A tryptophan on a surface helix is the most distinctive residue of this site on an actinomycete lysophospholipase. Alanines, a glycine and leucines lie beside it, with charged and polar side chains around the rim. The binder is a 63-residue miniprotein. Nothing here has been made or assayed: structures and binding effects alike are computed.

Target sequence: MRICVIGDELTAGMGDARGLGWVGRVIARTPTEEPAFVAQLAVPHENTTELSARWETETQRRFTPMADNRLVLGLGATDLEEGLSLARSRLNLANILDGASSNRIACFVVGPPPRTDLDADTLAALSDAFADVCHRRHIPYVETFAPLRAHEQWHADVAASDGVHPGQAGYGLLAWLVLHNGWHSWLGLPEAG

Starting binder sequence: MSEEDKIVEVTHTNSSGDTFIIRAKKKDAPSILRFANFLKGKSAEVIKDWLEDQAEEVIVREK

The two are predicted to dock like this:
């Protein structure tokens, strides 16, 4: 099994003093019979237009034909910061997912968590747009916005950091959401007990 | 070693009354306790497993 993880600095675990992020915490709890190859391919502040332009070339060198090739997308709020329309964000994600499907790459998508420096209703609409694109394609989508929108520990951790990114606790919450919202099932593994 | 890198000991108690003795860097302790509070309804095994990602040592005293 070969797993490529793409997204922005949040997917890379920026600000986690232990260097794990949510990806490291998820992978640590992913027992496989054979060792899986996992590549972290995140780019800081990347929007979905930029992600759409690079994902295939980057992952192509990590994937091999005839392998179980898997793409994990950690989607951030950069599309909003860069002024992309919801229609553009939908199209960008759709092109990535359709391109992956055409190459027999299984996808798993993690949505953007809340940001106090961004309009909550606008970020909710972006998360809903991403969820809809995934749902129409029967691709797993982990909502992080809705469960964390009013979450006391999430907002406290972001505030104790830099007001934008979480620390260790927030990355733990993201990892928990991923593991409890279809991760093992997507990999064909028994649910964690 | 800075003051913030010094190891401190803090405690957490879950909903079942299990006690967790947590040794961690002083700068990390508030974040570890925030995550412990998120998990406070979970078993001692789950809490220990997840806190060990962030702490230097976690000792469980089950009730």
């Amino acid at each position: 099994m070969r797993i490529c993880v793409i997204g922005d600095e949040l997917t890379a675990g920026m600000g986690d003093a232990r260097g794990l992020g949510w990806v490291g915490r998820v992978i640590a709890r992913t027992p496989t019979e054979e060792p899986a190859f996992v590549a972290q391919l995140a780019v800081p502040h990347e929007n979905t237009t930029e992600l759409s332009a690079r994902w295939e070339t980057e992952t192509q060198r990590r994937f091999t034909p005839m392998a179980d090739n898997r793409l994990v997308l950690g989607l951030g709020a950069t599309d909003l910061e860069e002024g992309l329309s919801l229609a553009r964000s939908r199209l960008n994600l759709a092109n990535i997912l359709d391109g992956a499907s055409s190459n027999r790459i299984a996808c798993f998508v993690v949505g953007p968590p809340p940001r106090t420096d961004l309009d909550a209703d606008t970020l909710a609409a972006l998360s809903d747009a991403f969820a809809d694109v995934c749902h129409r394609r029967h691709i797993p989508y982990v909502e992080t916005f809705a469960p964390l929108r009013a979450h006391e520990q999430w907002h406290a951790d972001v505030a104790a950091s830099d007001g934008v990114h979480p620390g260790q606790a927030g990355y733990g919450l993201l990892a928990w959401l991923v593991l409890h919202n279809g991760w093992h099932s997507w990999l064909g593994l028994p649910e964690a007990g | 070693m800075s003051e913030e890198d010094k190891i401190v000991e803090v405690t957490h108690t879950n909903s079942s009354g299990d006690t967790f003795i947590i040794r961690a860097k002083k700068k990390d302790a508030p974040s570890i306790l925030r995550f412990a509070n998120f998990l406070k309804g979970k078993s001692a095994e789950v809490i220990k497993d997840w806190l060990e990602d962030q702490a230097e040592e976690v000792i469980v005293r089950e009730k």

From the binder's first helix, Phe35 rests on the target's Ala169, Gly172 and Leu173, while Phe38 and Leu39 meet that tryptophan, Trp176. The second helix adds Trp50 and sets Asp49 and Asp53 against target Arg29. Each candidate is built from the reference, the best design so far, and compared with it. Mutated positions always belong to the binder, and their partners to the target.

The predicted binding call for Ser31→Thr is essentially no change. Serine hydrogen-bonds to Asp157 and the Ala169 backbone, whereas threonine simply leans on Ala169. Binder Arg34 also loses its salt bridge to Asp157, but new backbone hydrogen bonds form along the second helix and may compensate. The reference stays.

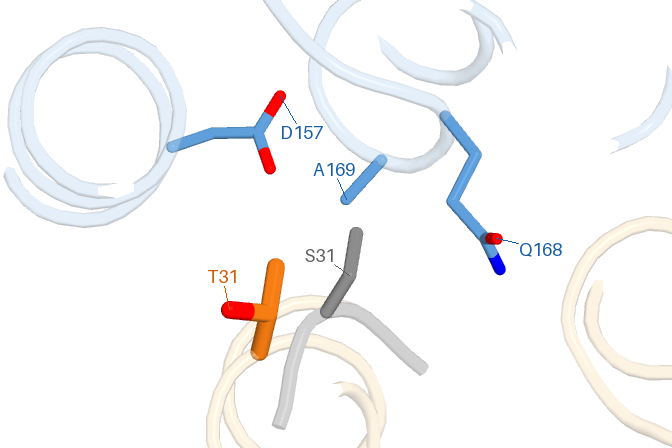
Ser31→Thr near target Asp157, Gln168 and Ala169, with the old side chain gray, the new one orange and target residues blue. Only one of the repeated predictions is pictured each time, with dashes for its possible hydrogen bonds; the discussion ignores those that don't recur across predictions.

With Phe38→Val and Asp49→Gln in place, the binder is expected to bind far worse. No reliable pose emerges. Valine probably cannot span His151, Leu173 and Trp176 as the ring does, and neutral glutamine cannot keep the salt bridge to Arg29. Either loss could be responsible.

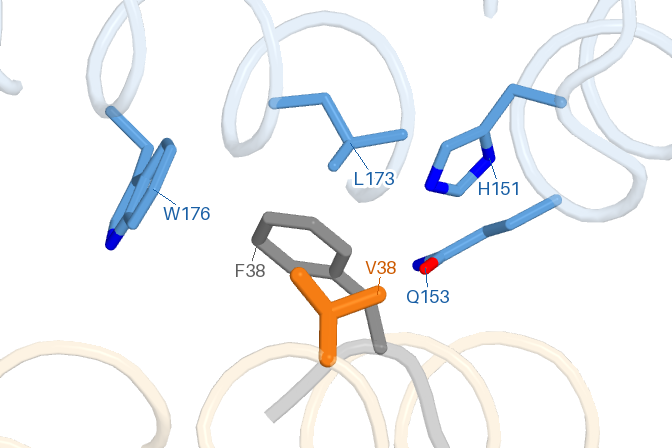
Phe38→Val with target His151, Gln153, Leu173 and Trp176.

Here Phe35→Leu and Leu39→Ala sharply lower predicted binding. The binder has no settled placement. Both mutations remove nonpolar surface, one over Ala169, Gly172 and Leu173, the other against Trp176, and together they probably leave the centre underfilled.

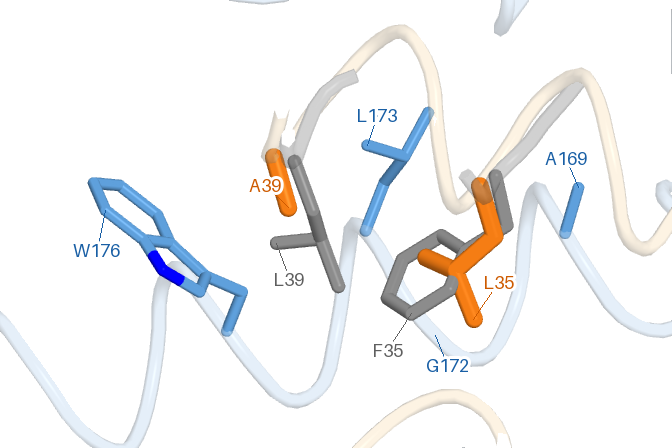
Phe35→Leu and Leu39→Ala with target Ala169, Gly172, Leu173 and Trp176.

For Arg34→Tyr with Trp50→Asn, the computed call is a large loss. Tyrosine lacks the charge that pairs with Asp157. Small, polar asparagine is an unlikely substitute for an indole lying across Arg29, Gly172, Ala175, Trp176 and Leu179. The resulting pose is too uncertain to interpret.

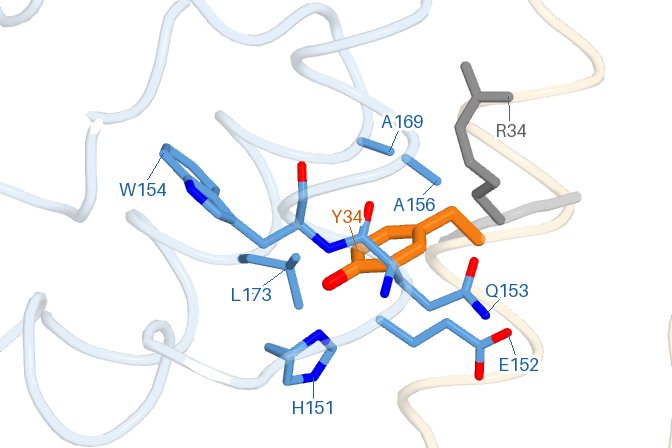
Arg34→Tyr laid onto the earlier design's pose, near target residues including His151, Gln153 and Ala156.

Carrying Lys42→Asp and Trp50→Phe, the binder is predicted to bind much more weakly. It again lacks a dependable pose. Phenylalanine remains aromatic but offers less surface than tryptophan, while aspartate removes the long chain that the loop residue Lys42 lays against Trp176. Their effects cannot be separated.

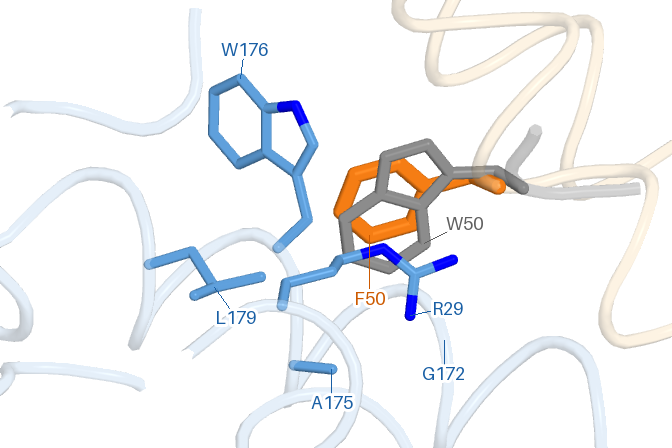
Trp50→Phe with target Arg29, Gly172, Ala175, Trp176 and Leu179.

Leu39→Val and Asp53→Arg greatly reduce modelled binding. No clear arrangement is found. Asp53 touches Leu20 and forms a salt bridge with Arg29, so arginine there would plausibly turn attraction into repulsion. Valine also shortens the reach toward Trp176.

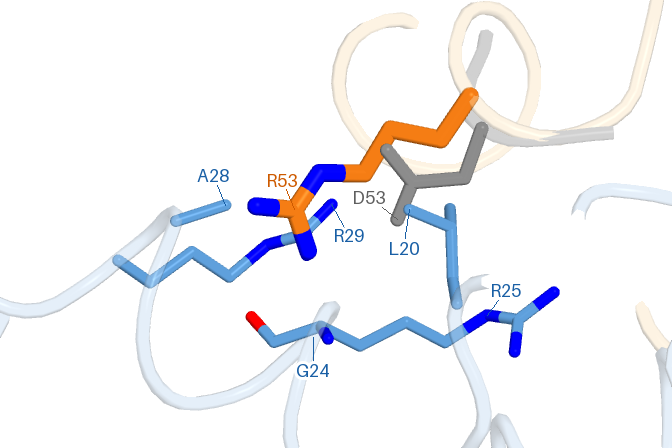
Asp53→Arg laid onto the earlier design's pose, near target Leu20, Arg25 and Arg29.

The call for Arg34→Met with Gln54→Met is a predicted gain. Met34 keeps contact with Gln153 but gives up the Asp157 salt bridge. Gln54 lies against Gln168, with its backbone bonded to Arg18; Met54 covers both Gln168 and Ala169, and its backbone bonds to Gln168 instead. A flexible, nonpolar chain may suit that shallow surface, though neither mutation is tested alone. This candidate becomes the reference.

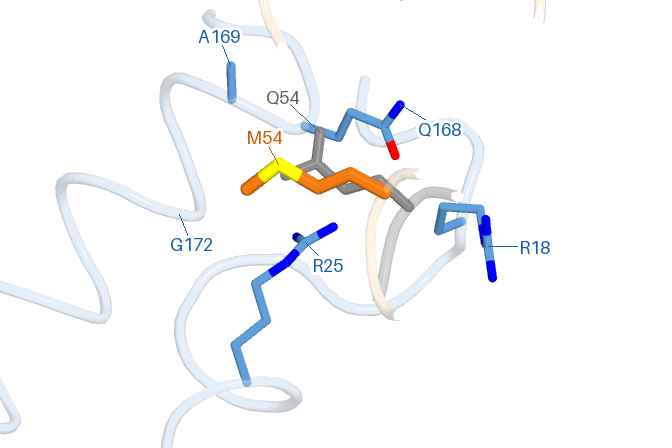
Gln54→Met with target Arg18, Arg25, Gln168, Ala169 and Gly172.

With Phe38→Tyr, the binder is expected to bind worse. Tyrosine retains the contacts with Leu173 and Trp176 and adds His151, so the contacts do not explain the decline. One possibility is that the hydroxyl sheds water without finding a good partner. Phenylalanine stays.

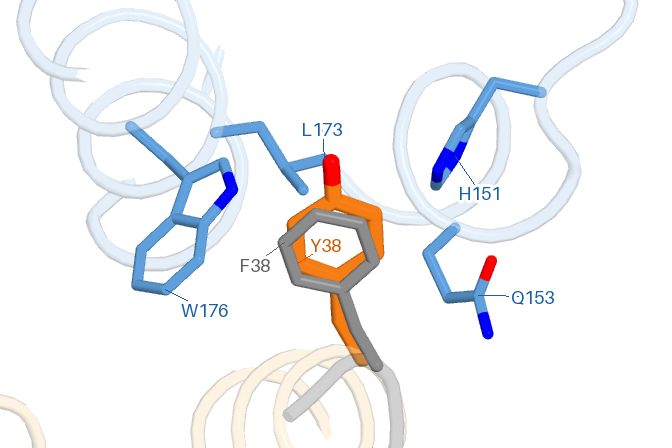
Phe38→Tyr with target His151, Gln153, Leu173 and Trp176.

Here Asn37→Asp raises predicted binding. Asparagine makes no lasting contact from this position in the first helix, whereas aspartate hydrogen-bonds to Gln153. A carboxylate is a stronger acceptor than an amide and may secure this edge of the interface. Binder Ser31 also regains its bonds to Asp157 and Ala169, lost in the reference, although some contacts around the second helix lapse. Asp37 joins the reference.

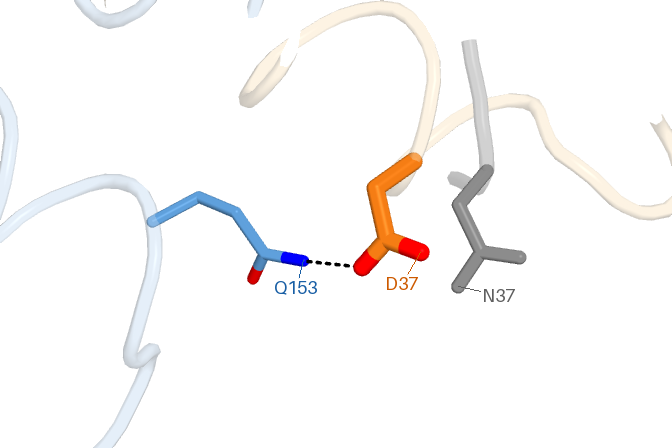
Asn37→Asp beside target Gln153.

For Trp50→Gln with Ala55→Leu, the prediction is a large loss. No credible pose remains. Like asparagine and phenylalanine, glutamine offers less nonpolar surface than the indole, a plausible common cause. Ala55, in a loop, bonds to Arg18 through its backbone, and a bulkier residue could disturb that geometry too.

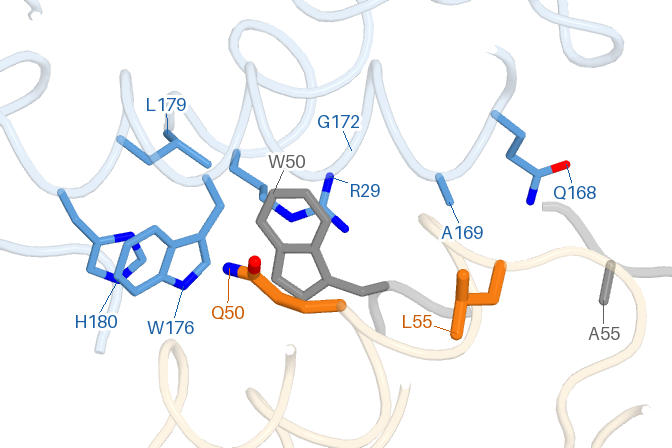
Trp50→Gln and Ala55→Leu near target residues including Arg29, Gln168, Gly172 and Trp176.

With Ile32→Lys alone, the binder is predicted to bind far worse. Its placement becomes uncertain, although Ile32 only grazes Gln168. So slight a contact does not account for the result. Isoleucine may instead support the first helix within the binder's own fold, where a charge would be costly.

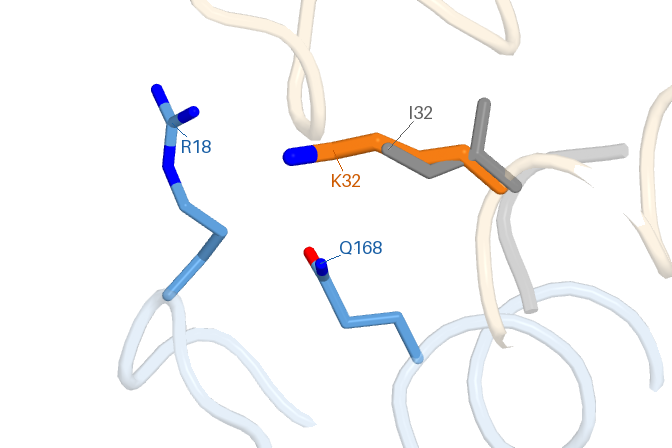
Ile32→Lys laid onto the earlier design's pose, near target Arg18 and Gln168.

Ser31→Arg and Asp53→Trp steeply lower computed binding. The complex is poorly defined. Position 31 accepts threonine, but arginine may be too long for a spot so close to the Ala169 backbone. Tryptophan at 53, like arginine before it, adds bulk and removes the acid that pairs with Arg29.

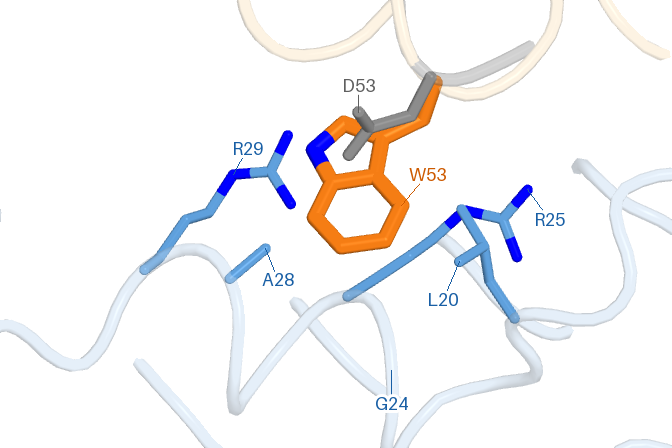
Asp53→Trp laid onto the earlier design's pose, near target Leu20, Arg25 and Arg29.

The modelled call for Phe38→Trp with Leu39→Ile is a large loss. Trp38 keeps the contacts with His151, Leu173 and Trp176 and adds a hydrogen bond to His151, while Ile39 still touches Trp176. However, binder Ser31 loses its bonds to Asp157 and Ala169. The larger ring or the β-branched isoleucine may shift the helix, spoiling the fit further along.

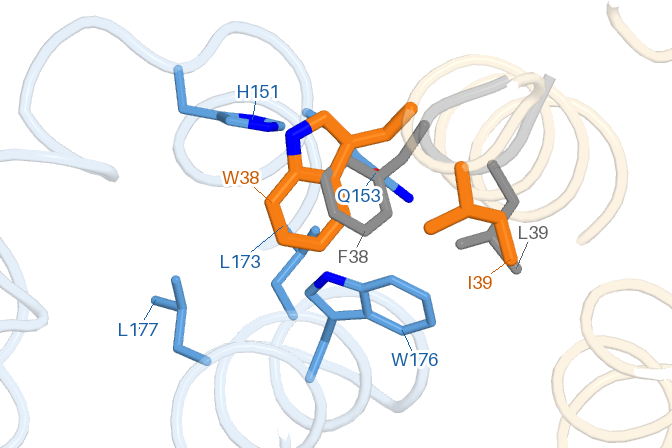
Phe38→Trp and Leu39→Ile with target His151, Gln153, Leu173, Trp176 and Leu177.

With Glu4→Gln and Met34→Arg, the binder is expected to bind better. Position 4, in a loop, has no steady contact before or after. Met34 rests on Ala156 and Asp157; the restored arginine keeps those contacts, reaches Gln153 and re-forms the Asp157 salt bridge. That pairing is the likelier cause, though it is not isolated, and it suggests that the earlier methionine pair owed its gain to position 54. Both mutations enter the reference.

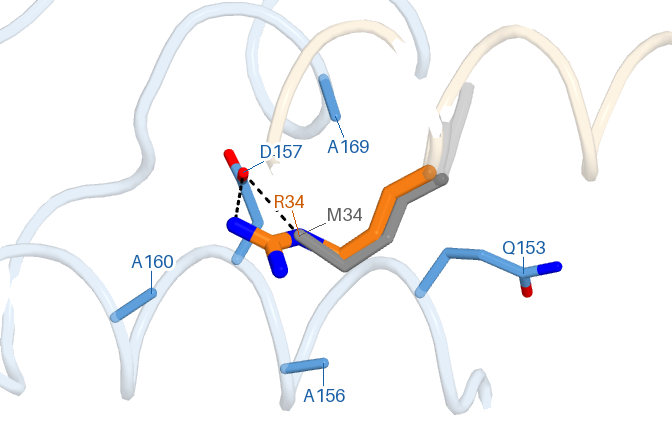
Met34→Arg with target Gln153, Ala156, Asp157, Ala160 and Ala169.

Here Phe35→Ile and Ala55→Phe greatly lower predicted binding. Ile35 keeps Leu173 but trades Ala169 and Gly172 for Gln153. Phe55 loses the backbone bond to Arg18 and lies on Ala169, while binder Ser31 abandons its usual partners for Gln153. The binder appears to have slid. A flat ring may fit over Gly172 better than isoleucine or leucine does, although Phe55 could also force the shift.

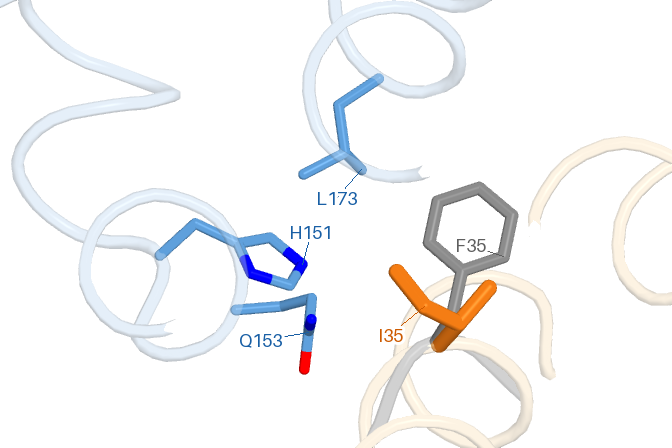
Phe35→Ile, with the old binder laid onto the new pose, near target His151, Gln153 and Leu173.

For Ile32→Gln with Ala55→Gln, the computed call is a large loss. No trustworthy pose results. Glutamine, like lysine, puts a polar group where Ile32 may support the fold. Enlarging Ala55 could again disturb the backbone bond to Arg18, but that position is never varied alone.

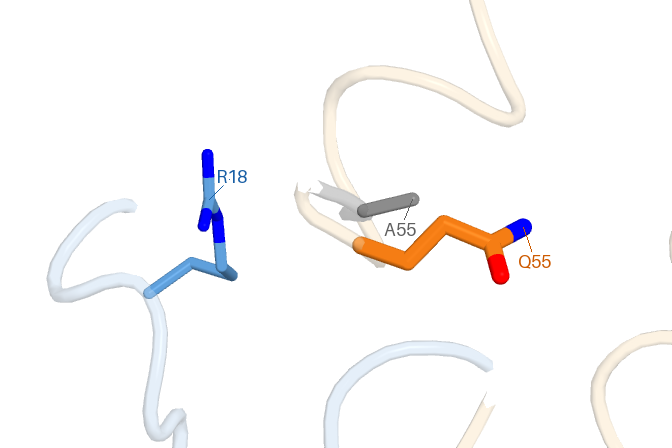
Ala55→Gln beside target Arg18.

With Asp37→Asn and Leu39→Trp, the binder is predicted to bind far worse. Asn37 forfeits the hydrogen bond to Gln153, undoing an earlier gain. Trp39 adds Leu173 to the contact with Trp176, but binder Phe38 loses its own hold on Trp176, which suggests crowding between neighbours. The reference stands.

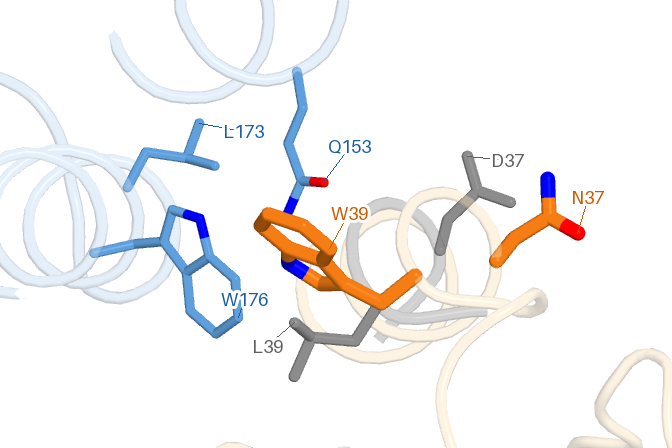
Leu39→Trp and Asp37→Asn with target Gln153, Leu173 and Trp176.

The best design overall carries Glu4→Gln, Asn37→Asp and Gln54→Met, with arginine back at 34. Its modelled interface is well defined, and it is predicted to bind far better than the starting binder.

Final binder sequence: MSEQDKIVEVTHTNSSGDTFIIRAKKKDAPSILRFADFLKGKSAEVIKDWLEDMAEEVIVREK

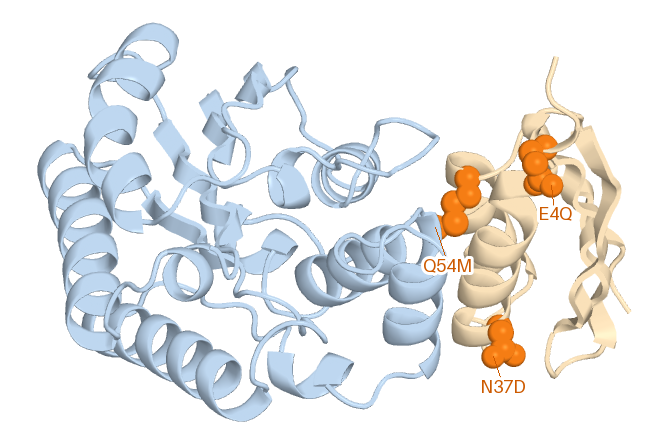
The whole final complex, with the target pale blue, the binder pale orange and side chains that differ from the start as orange spheres.

The predictions favor a closely fitted nonpolar centre. On the binder, this means phenylalanine at 35 over the target's Gly172, phenylalanine at 38 against Leu173 and Trp176, and tryptophan at 50 spanning Arg29 to Leu179. Leu39, Lys42 and Val46 complete the cover of Trp176. At the rim they favor complementary partners: Arg34 and a small hydroxyl residue at 31 near target Asp157, Asp37 for Gln153, and acids at 49 and 53 for Arg29. Methionine at 54 appears to suit the surface by Gln168.

They disfavor a charge at Ile32 and an added hydroxyl on Phe38, each tested alone. On the weaker evidence of paired mutations, a design should also avoid shrinking the central aromatics, enlarging positions 38 or 55, reshaping Leu39, or removing the acids facing Arg29. The predicted improvements all leave the nonpolar centre intact and adjust the residues around it.